# Design review: a minibinder for a Brachybacterium metal-binding protein

Target, a metal-binding protein from Brachybacterium: MTTDTPAPTELDQALRLDVVDLVGRVGTHRHVERSVPAPGDEQIGSLAMTVPTGADITVEAELESVVEGIYVHGTVSSHLEGECSRCLDPVDQDVTARIGELFMYPEKVPAEEREDTALLEDDEAPLGPLVRDSLAMDAEERPLCRPDCPGLCSQCGFRMEEDPEHEHEVIDGRFAALQGFFANSDDSAEGTDPEPTEGTDAVDTNSTDRPGQDA

Starting binder: SRLERYRRNLRALIEAYKQPGVSLSNKYMLRKQIFDYADYFKEVGDEEGLRIAREESDKKLWIMLSFHLR

Co-folded model of the target and the binder:
């Protein structure tokens, strides 16, 4: 029976930036551009939209040396793939996420705060968690192939795009003979059209009115 | 007014950011929203919003914000 210790992911290993040239040199900075292939040992993105194994993840950042550590800021870019949440067609999107994190020298952080503080490790800035979080945050949870996708009929899987007027008569199989007895008119019961059962969008309620969303 | 609401929202986000025990992932998410508010206040020239960002952030947050606003 093995007792497993968490192993570092390939992403965590690939995205350690060497900052030895900046350590202790307050006011200096350096530009970095790093591309790594998405590793196969984890899914990066959301449950619905993921970075395919081998796709480039590109970090473009400035590294700023300050008294407290190294401030890394810039962008993470990659490609996400998934399926439309309404019609299951393939979707893809390119994302560019803004990132920033202050990686502090460990000796400047009390031990009880270190688990909640980004730290330099052996003169390296470990960007893996920041990159993983940034791509997960920007990945769509309910992607659409297009903004107004009509989806599939929940009763038969018919593609509503092909006939938006597609409807099912409400015929309960137990009463099919009776329905045939009455059903030679376009006389649907008022307000009884079946609706496709759509999952409720899982909109998190923790949004704050963000300036610039409408800009 | 919208500016007054946005100033209150910025304060609330900064106070949430400063709470002990906030995970790195949650700090990252809060910081992105704080930066959006600061960008807005800079764009519209609202000096009170920028003062809140400067004066109510803790030291670590202000270091990152000040680079962001350059």
């Amino acid at each position: 029976m093995t007792t497993d210790t968490p192993a570092p992911t390939e992403l965590d290993q690939a995205l350690r930036l060497d900052v030895v040239d900046l350590v202790g040199r307050v006011g200096t900075h350096r530009h970095v551009e790093r591309s790594v292939p998405a590793p196969g040992d984890e899914q990066i993105g959301s449950l619905a939209m993921t970075v395919p194994t081998g796709a480039d993840i590109t970090v473009e950042a400035e590294l700023e040396s300050v008294v407290e550590g190294i401030y890394v800021h810039g962008t993470v870019s990659s490609h996400l793939e998934g399926e439309c949440s309404r019609c299951l067609d393939p979707v893809d999107q390119d994302v560019t996420a803004r990132i920033g994190e202050l990686f502090m020298y460990p000796e400047k952080v009390p031990a009880e705060e270190r688990e909640d503080t980004a730290l330099l490790e052996d003169d390296e800035a470990p960007l893996g968690p920041l990159v993983r979080d940034s791509l997960a945050m920007d990945a769509e949870e309910r992607p659409l192939c297009r903004p107004d996708c009509p989806g599939l009929c929940s009763q038969c899987g018919f593609r509503m795009e092909e006939d938006p007027e597609h409807e099912h008569e409400v015929i309960d199989g137990r009463f099919a003979a009776l329905q045939g007895f009455f059903a030679n008119s376009d006389d649907s019961a008022e307000g009884t059209d079946p609706e496709p059962t759509e999952g409720t969008d899982a909109v998190d309620t923790n949004s704050t009115d963000r300036p610039g969303q409408d800009a | 007014s919208r500016l007054e609401r946005y100033r209150r929202n910025l304060r609330a986000l900064i106070e949430a950011y400063k709470q002990p025990g906030v995970s790195l992932s949650n700090k990252y998410m809060l910081r992105k929203q704080i930066f959006d508010y600061a960008d807005y206040f800079k764009e519209v020239g609202d000096e009170e919003g920028l003062r809140i960002a400067r004066e109510e952030s803790d030291k670590k947050l202000w270091i990152m914000l000040s680079f962001h606003l350059r």

All structures and binding outcomes here are computational predictions, not measurements.

## Helices 2 and 4

The first mutant combined L24Y, K32R, K59S and K60R. In the starting baseline, binder Leu24 lay against target residues Asp116 to Ala118, Lys32 and Lys59 formed salt bridges with target Asp138 and Glu68 respectively, and Lys60 touched target Leu102 and Met104. The mutant ranked about the same and was set aside. Tyr24 hydrogen-bonded to target Glu101, Arg32 kept its bridge, and Arg60 paired with target Glu113. However, the binder shifted, losing the Glu68 bridge and hydrogen bonds to the target backbone, so gains and losses may have cancelled.

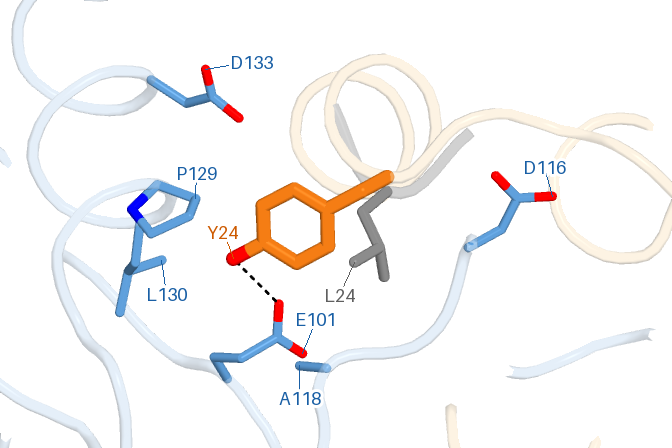
L24Y, with the old binder overlaid on the new pose, the old side chain gray, the new one orange, and target residues including Glu101, Ala118 and Pro129 blue. Throughout, dashed lines are the polar contacts of just the one model drawn; the text counts only contacts that most of the models share.

Next came R5V, R31L, K32H and D36N. Binder Arg31 had bonded to target Glu101 and the Gly100 backbone, and Lys32 had engaged target Met137 and Asp138; the other two had no stable partners. This mutant ranked far worse. Leu31 merely rested on Gly100, His32 disengaged, and binder Leu24 lost its packing. Removing positive charges opposite acidic residues was the likely cause.

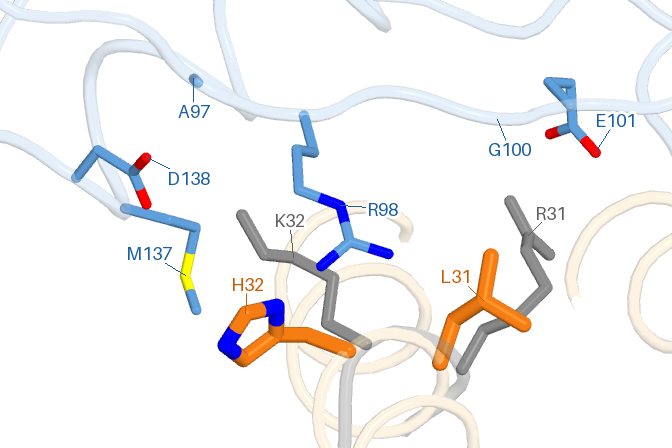
K32H and R31L near target Gly100, Glu101, Met137 and Asp138.

G21Y, K27R, Y37N and F67R were tried together. Binder Phe67 had covered target Glu64, Val66 and Tyr71. Gly21 grazed target Asp116, Lys27 bonded to its backbone, and Tyr37 had no regular partner. The ranking fell far below the baseline. Tyr21 and Arg27 both hydrogen-bonded to Asp116, while Arg67 paired with Glu64 but left Val66. A salt bridge may have been a poor substitute for aromatic packing.

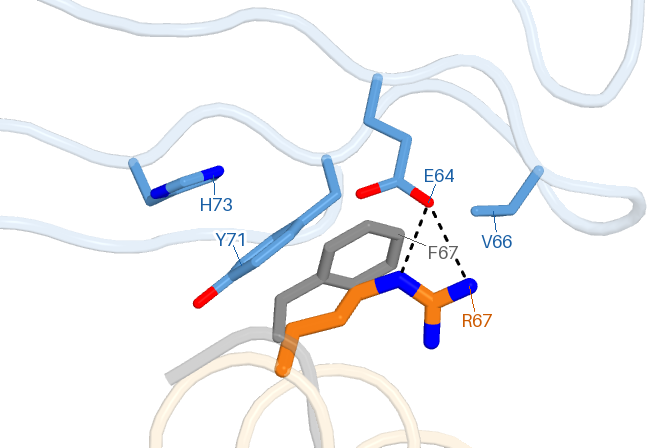
F67R beside target Glu64, Val66, Tyr71 and His73.

Of G21R, V22R, D36Q and M64V, only the last altered a substantial contact: binder Met64 lay across target Tyr71, Glu101 and Leu102. The combination ranked far lower. Val64 reached only Tyr71, and new salt bridges elsewhere did not compensate. Valine was probably too short for the site, and it also suits helices less well.

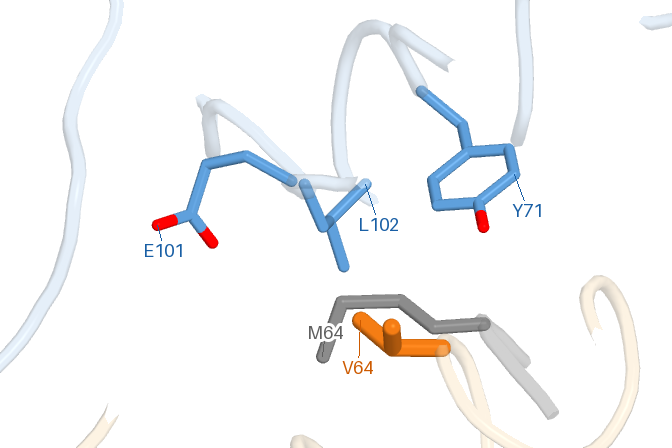
M64V facing target Tyr71, Glu101 and Leu102.

Another mutant revisited that methionine, with N9S, S25A, M64L and H68F. Binder Ser25 had hydrogen-bonded to target Asp133, His68 had brushed target Arg98, and Asn9 had no lasting contact. It too ranked far worse. The binder could not be placed reliably, leaving no contacts to explain the result.

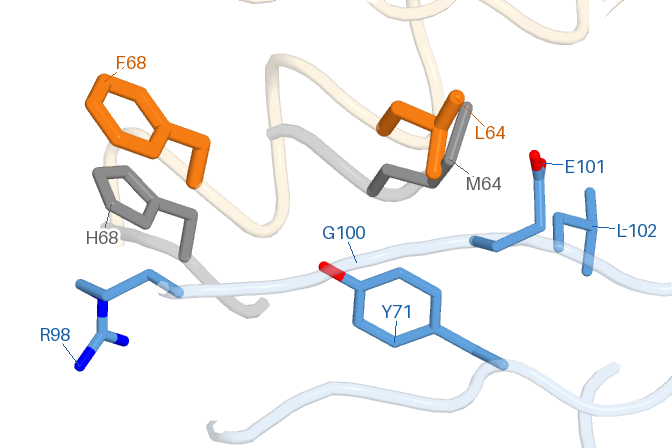
M64L and H68F with target Tyr71, Arg98, Glu101 and Leu102.

## The binder's periphery

The single edit Y6V replaced a helix 1 tyrosine that had no consistent target contact. The ranking hardly moved, and the baseline stayed. Val6 touched target Asp214, while binder Tyr28 lost target Met137, with little apparent net effect.

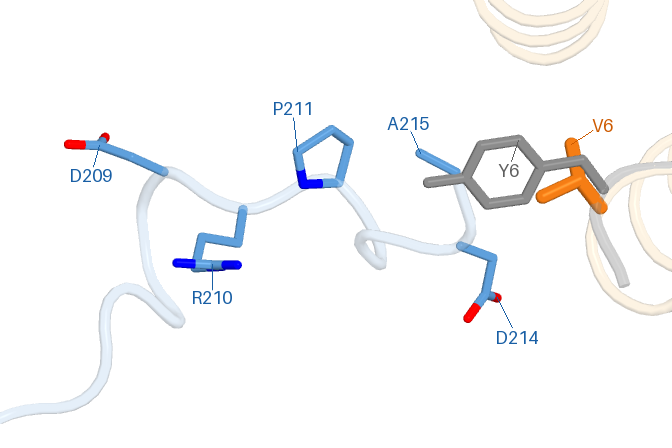
Y6V near target Pro211, Asp214 and Ala215.

Y40S removed a similarly unengaged ring from helix 2. This mutant ranked about level with the baseline and was not kept. Serine found no partner either, suggesting that the position contributed little.

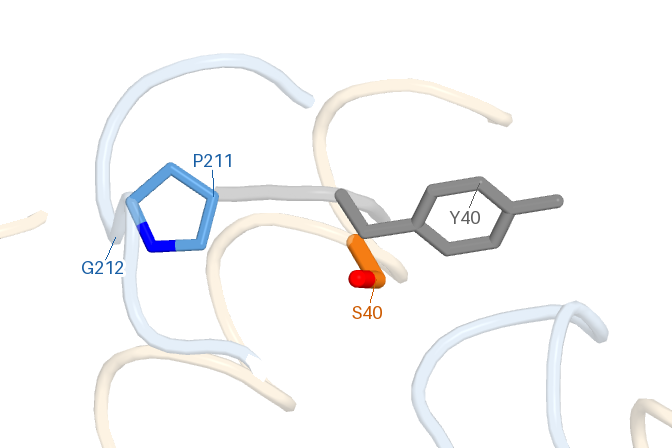
Y40S with target Pro211 and Gly212.

## The target strand around Arg98

F35V, Y37T, K60W and H68E came as a set. Binder Phe35 and His68 had only skimmed target Tyr71 and Arg98 respectively, Tyr37 was unengaged, and Lys60 lay on target Leu102 and Met104. The set ranked far lower. The binder's new Glu68 bonded to Tyr71 and Arg98, but the pose moved, Trp60 retained only Met104, and Val35 scarcely reached Arg98. Poorer packing may have outweighed the polar gains.

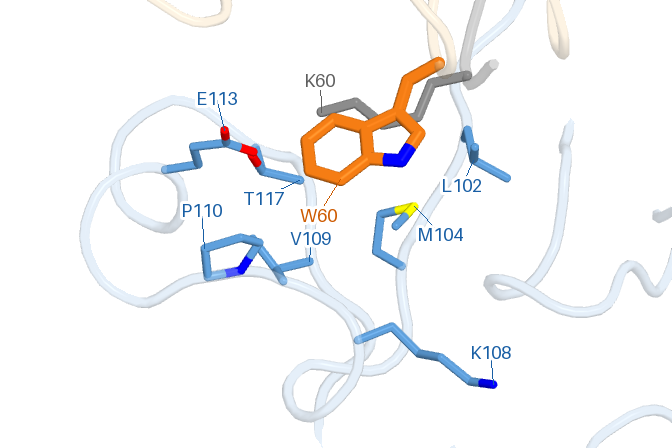
K60W among target Leu102, Met104, Glu113 and Thr117.

F35W alone enlarged the binder ring that had skimmed target Tyr71. It ranked better and became the baseline. Trp35 spread over target Arg98, Ile99 and Gly100, and binder Tyr28 also reached Ile99, although Lys59 stopped packing against target Glu68. The larger indole probably filled a gap that phenylalanine could not span.

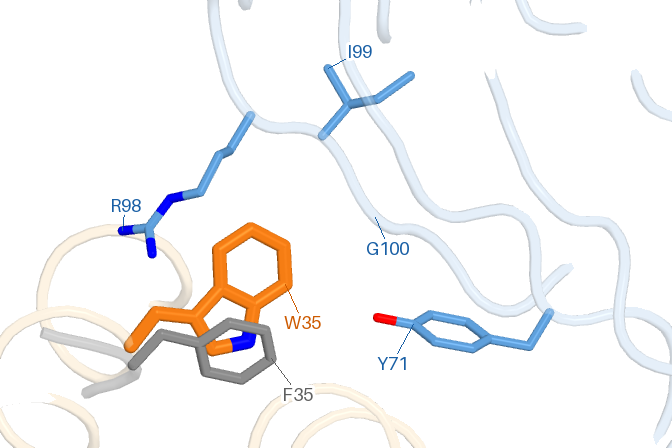
F35W beside target Tyr71, Arg98, Ile99 and Gly100.

## Helix 2 against the target's loop and helix

L24A and K32R were then made on the Trp35 baseline. Binder Leu24 had rested on the target's Asp116 to Ala118 loop, and Lys32 on target Met137 and Asp138. The pair ranked higher, and both edits were carried forward. Arg32 preserved lysine's contacts, while Ala24 only brushed the target. Binder Arg31 gained packing against target Glu101, and Lys27 lost its bond to Asp116. A smaller residue 24 may have let the helix settle, since K32R had brought no net gain in the mutant containing Tyr24, but neither edit was tested alone.

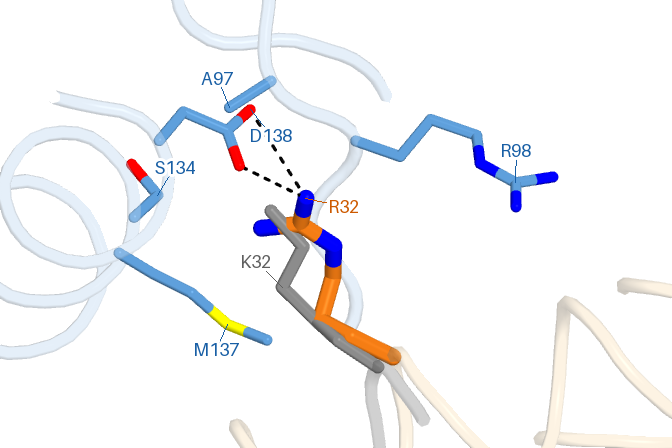
K32R near target Ser134, Met137 and Asp138.

S25N and M29A changed the binder's hydrogen-bond partner for target Asp133 and a methionine lying on target Met137. The result ranked lower. Ala29 still touched Met137, but Asn25 lost the hydrogen bond, and binder Tyr6 and Tyr37 left target Pro211. Serine's short reach may suit Asp133, though the smaller surface of alanine could also have mattered.

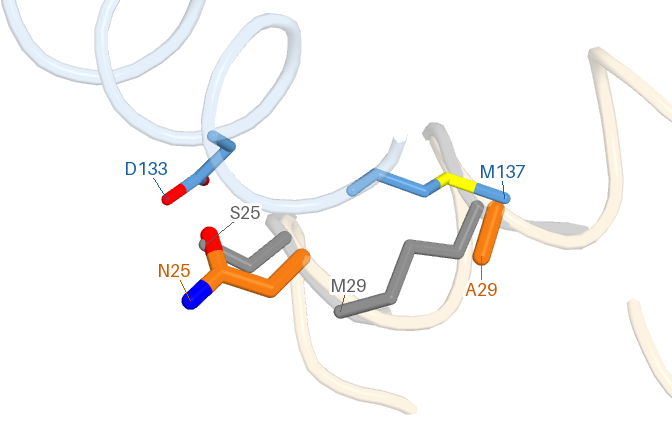
M29A and S25N opposite target Asp133 and Met137.

R32M put a long, neutral side chain where binder Arg32 had touched target Met137 and paired with Asp138. This one edit ranked far worse. Met32 kept the Met137 contact and added packing and a backbone hydrogen bond to target Arg98, but the salt bridge was gone. That pointed to positive charge as the important property here, consistent with the earlier mutant containing His32.

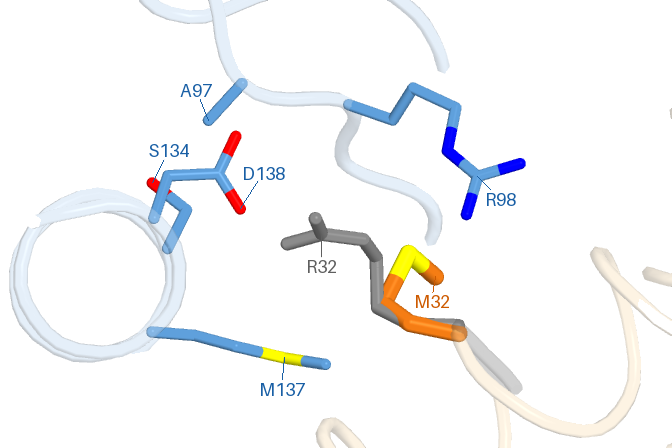
R32M with target Arg98, Met137 and Asp138.

## The start of helix 4

Q33R, A53L, D58N and K60P changed three binder residues without stable target contacts, plus Lys60, which lay on target Leu102 and Met104. The mutant ranked better, and all four edits entered the baseline. Pro60 made only glancing contact, and the other three remained unengaged. The pose shifted, restoring binder Lys27's bond to the target Asp116 backbone and drawing binder Tyr6 and Tyr37 off target Pro211. Proline is often tolerated at the start of a helix and may have helped position this one, but the contacts did not clearly explain the gain.

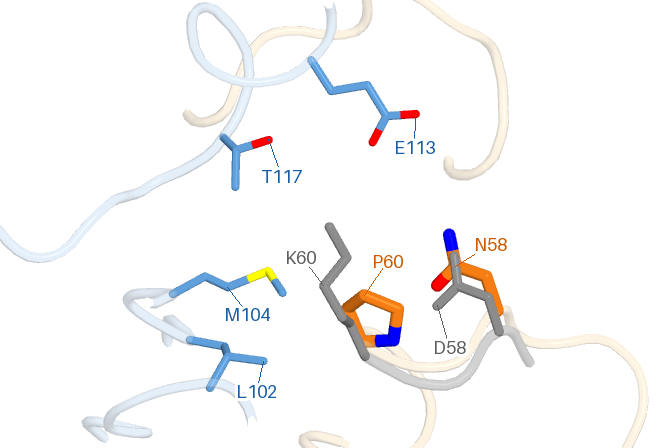
K60P and D58N with target Leu102, Met104, Glu113 and Thr117.

## The charged side chains of helix 2

N9D, R32E, R33Y and Y37E made the binder more negative. Arg32 had paired with target Asp138 and Tyr37 had touched target Pro194, whereas Asn9 and Arg33 lacked regular partners. The ranking dropped below the baseline. In a shifted pose, Glu32 paired with target Arg98 instead, Tyr33 met target Met137, and Glu37 disengaged. Binder Trp35 lost target Ile99 and Gly100. The charge reversal may have pulled helix 2 out of place, with the new bridge compensating only partly.

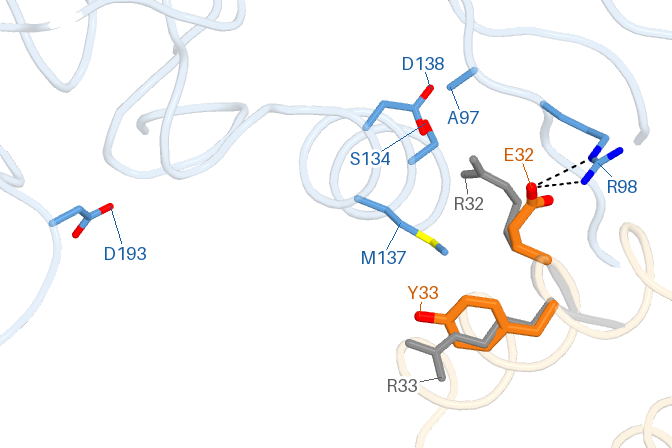
R32E and R33Y near target Arg98, Met137 and Asp138.

K27L replaced the binder lysine that hydrogen-bonded to the backbone of target Asp116. It ranked worse. Leu27 only grazed Asp116, and the binder moved. Leucine's side chain cannot donate a hydrogen bond, so the edit probably removed a tether useful in this pose.

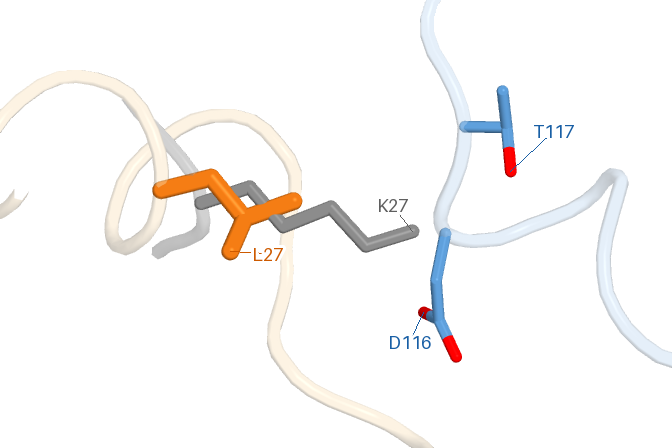
K27L beside target Asp116 and Thr117.

## The whole interface

The best design carried L24A, K32R, Q33R, F35W, A53L, D58N and K60P. It ranked far better than the start, with a confidently predicted interface.

Final binder: SRLERYRRNLRALIEAYKQPGVSASNKYMLRRRIWDYADYFKEVGDEEGLRILREESNKPLWIMLSFHLR

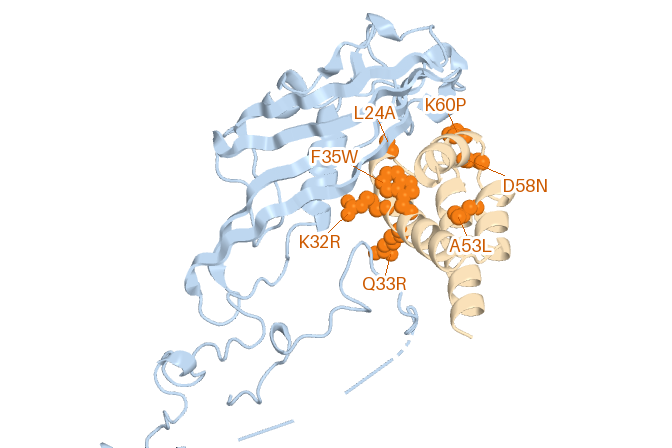
The final complex, with the target pale blue, the binder pale orange, and side chains that differ from the start as orange spheres.

The predictions favor a helix 2 that combines aromatic packing with well-placed positive charges. Single edits gave the clearest support: tryptophan at binder position 35 over target Arg98 to Gly100, a positive side chain at 32 for target Asp138, and a hydrogen-bond donor such as lysine at 27 for the target Asp116 backbone. Combined edits suggested keeping Arg31 for target Glu101, Ser25 for target Asp133, and perhaps a small residue at 24. Binder Tyr28, never edited, linked the target's strand and helix, while binder Asp36 and Asp39 paired with target Arg98 in the final model.

On helix 4, the predictions favor a long hydrophobic side chain at 64 and an aromatic one at 67, together covering target Val66, Tyr71 and Leu102, although this evidence also came from combined edits. Position 60 did not need a long side chain. The changes to avoid are neutralizing or reversing the charges at 31 and 32, shortening Met64, and trading Phe67 for a charged residue: added salt bridges repeatedly failed to rescue mutants that had lost packing.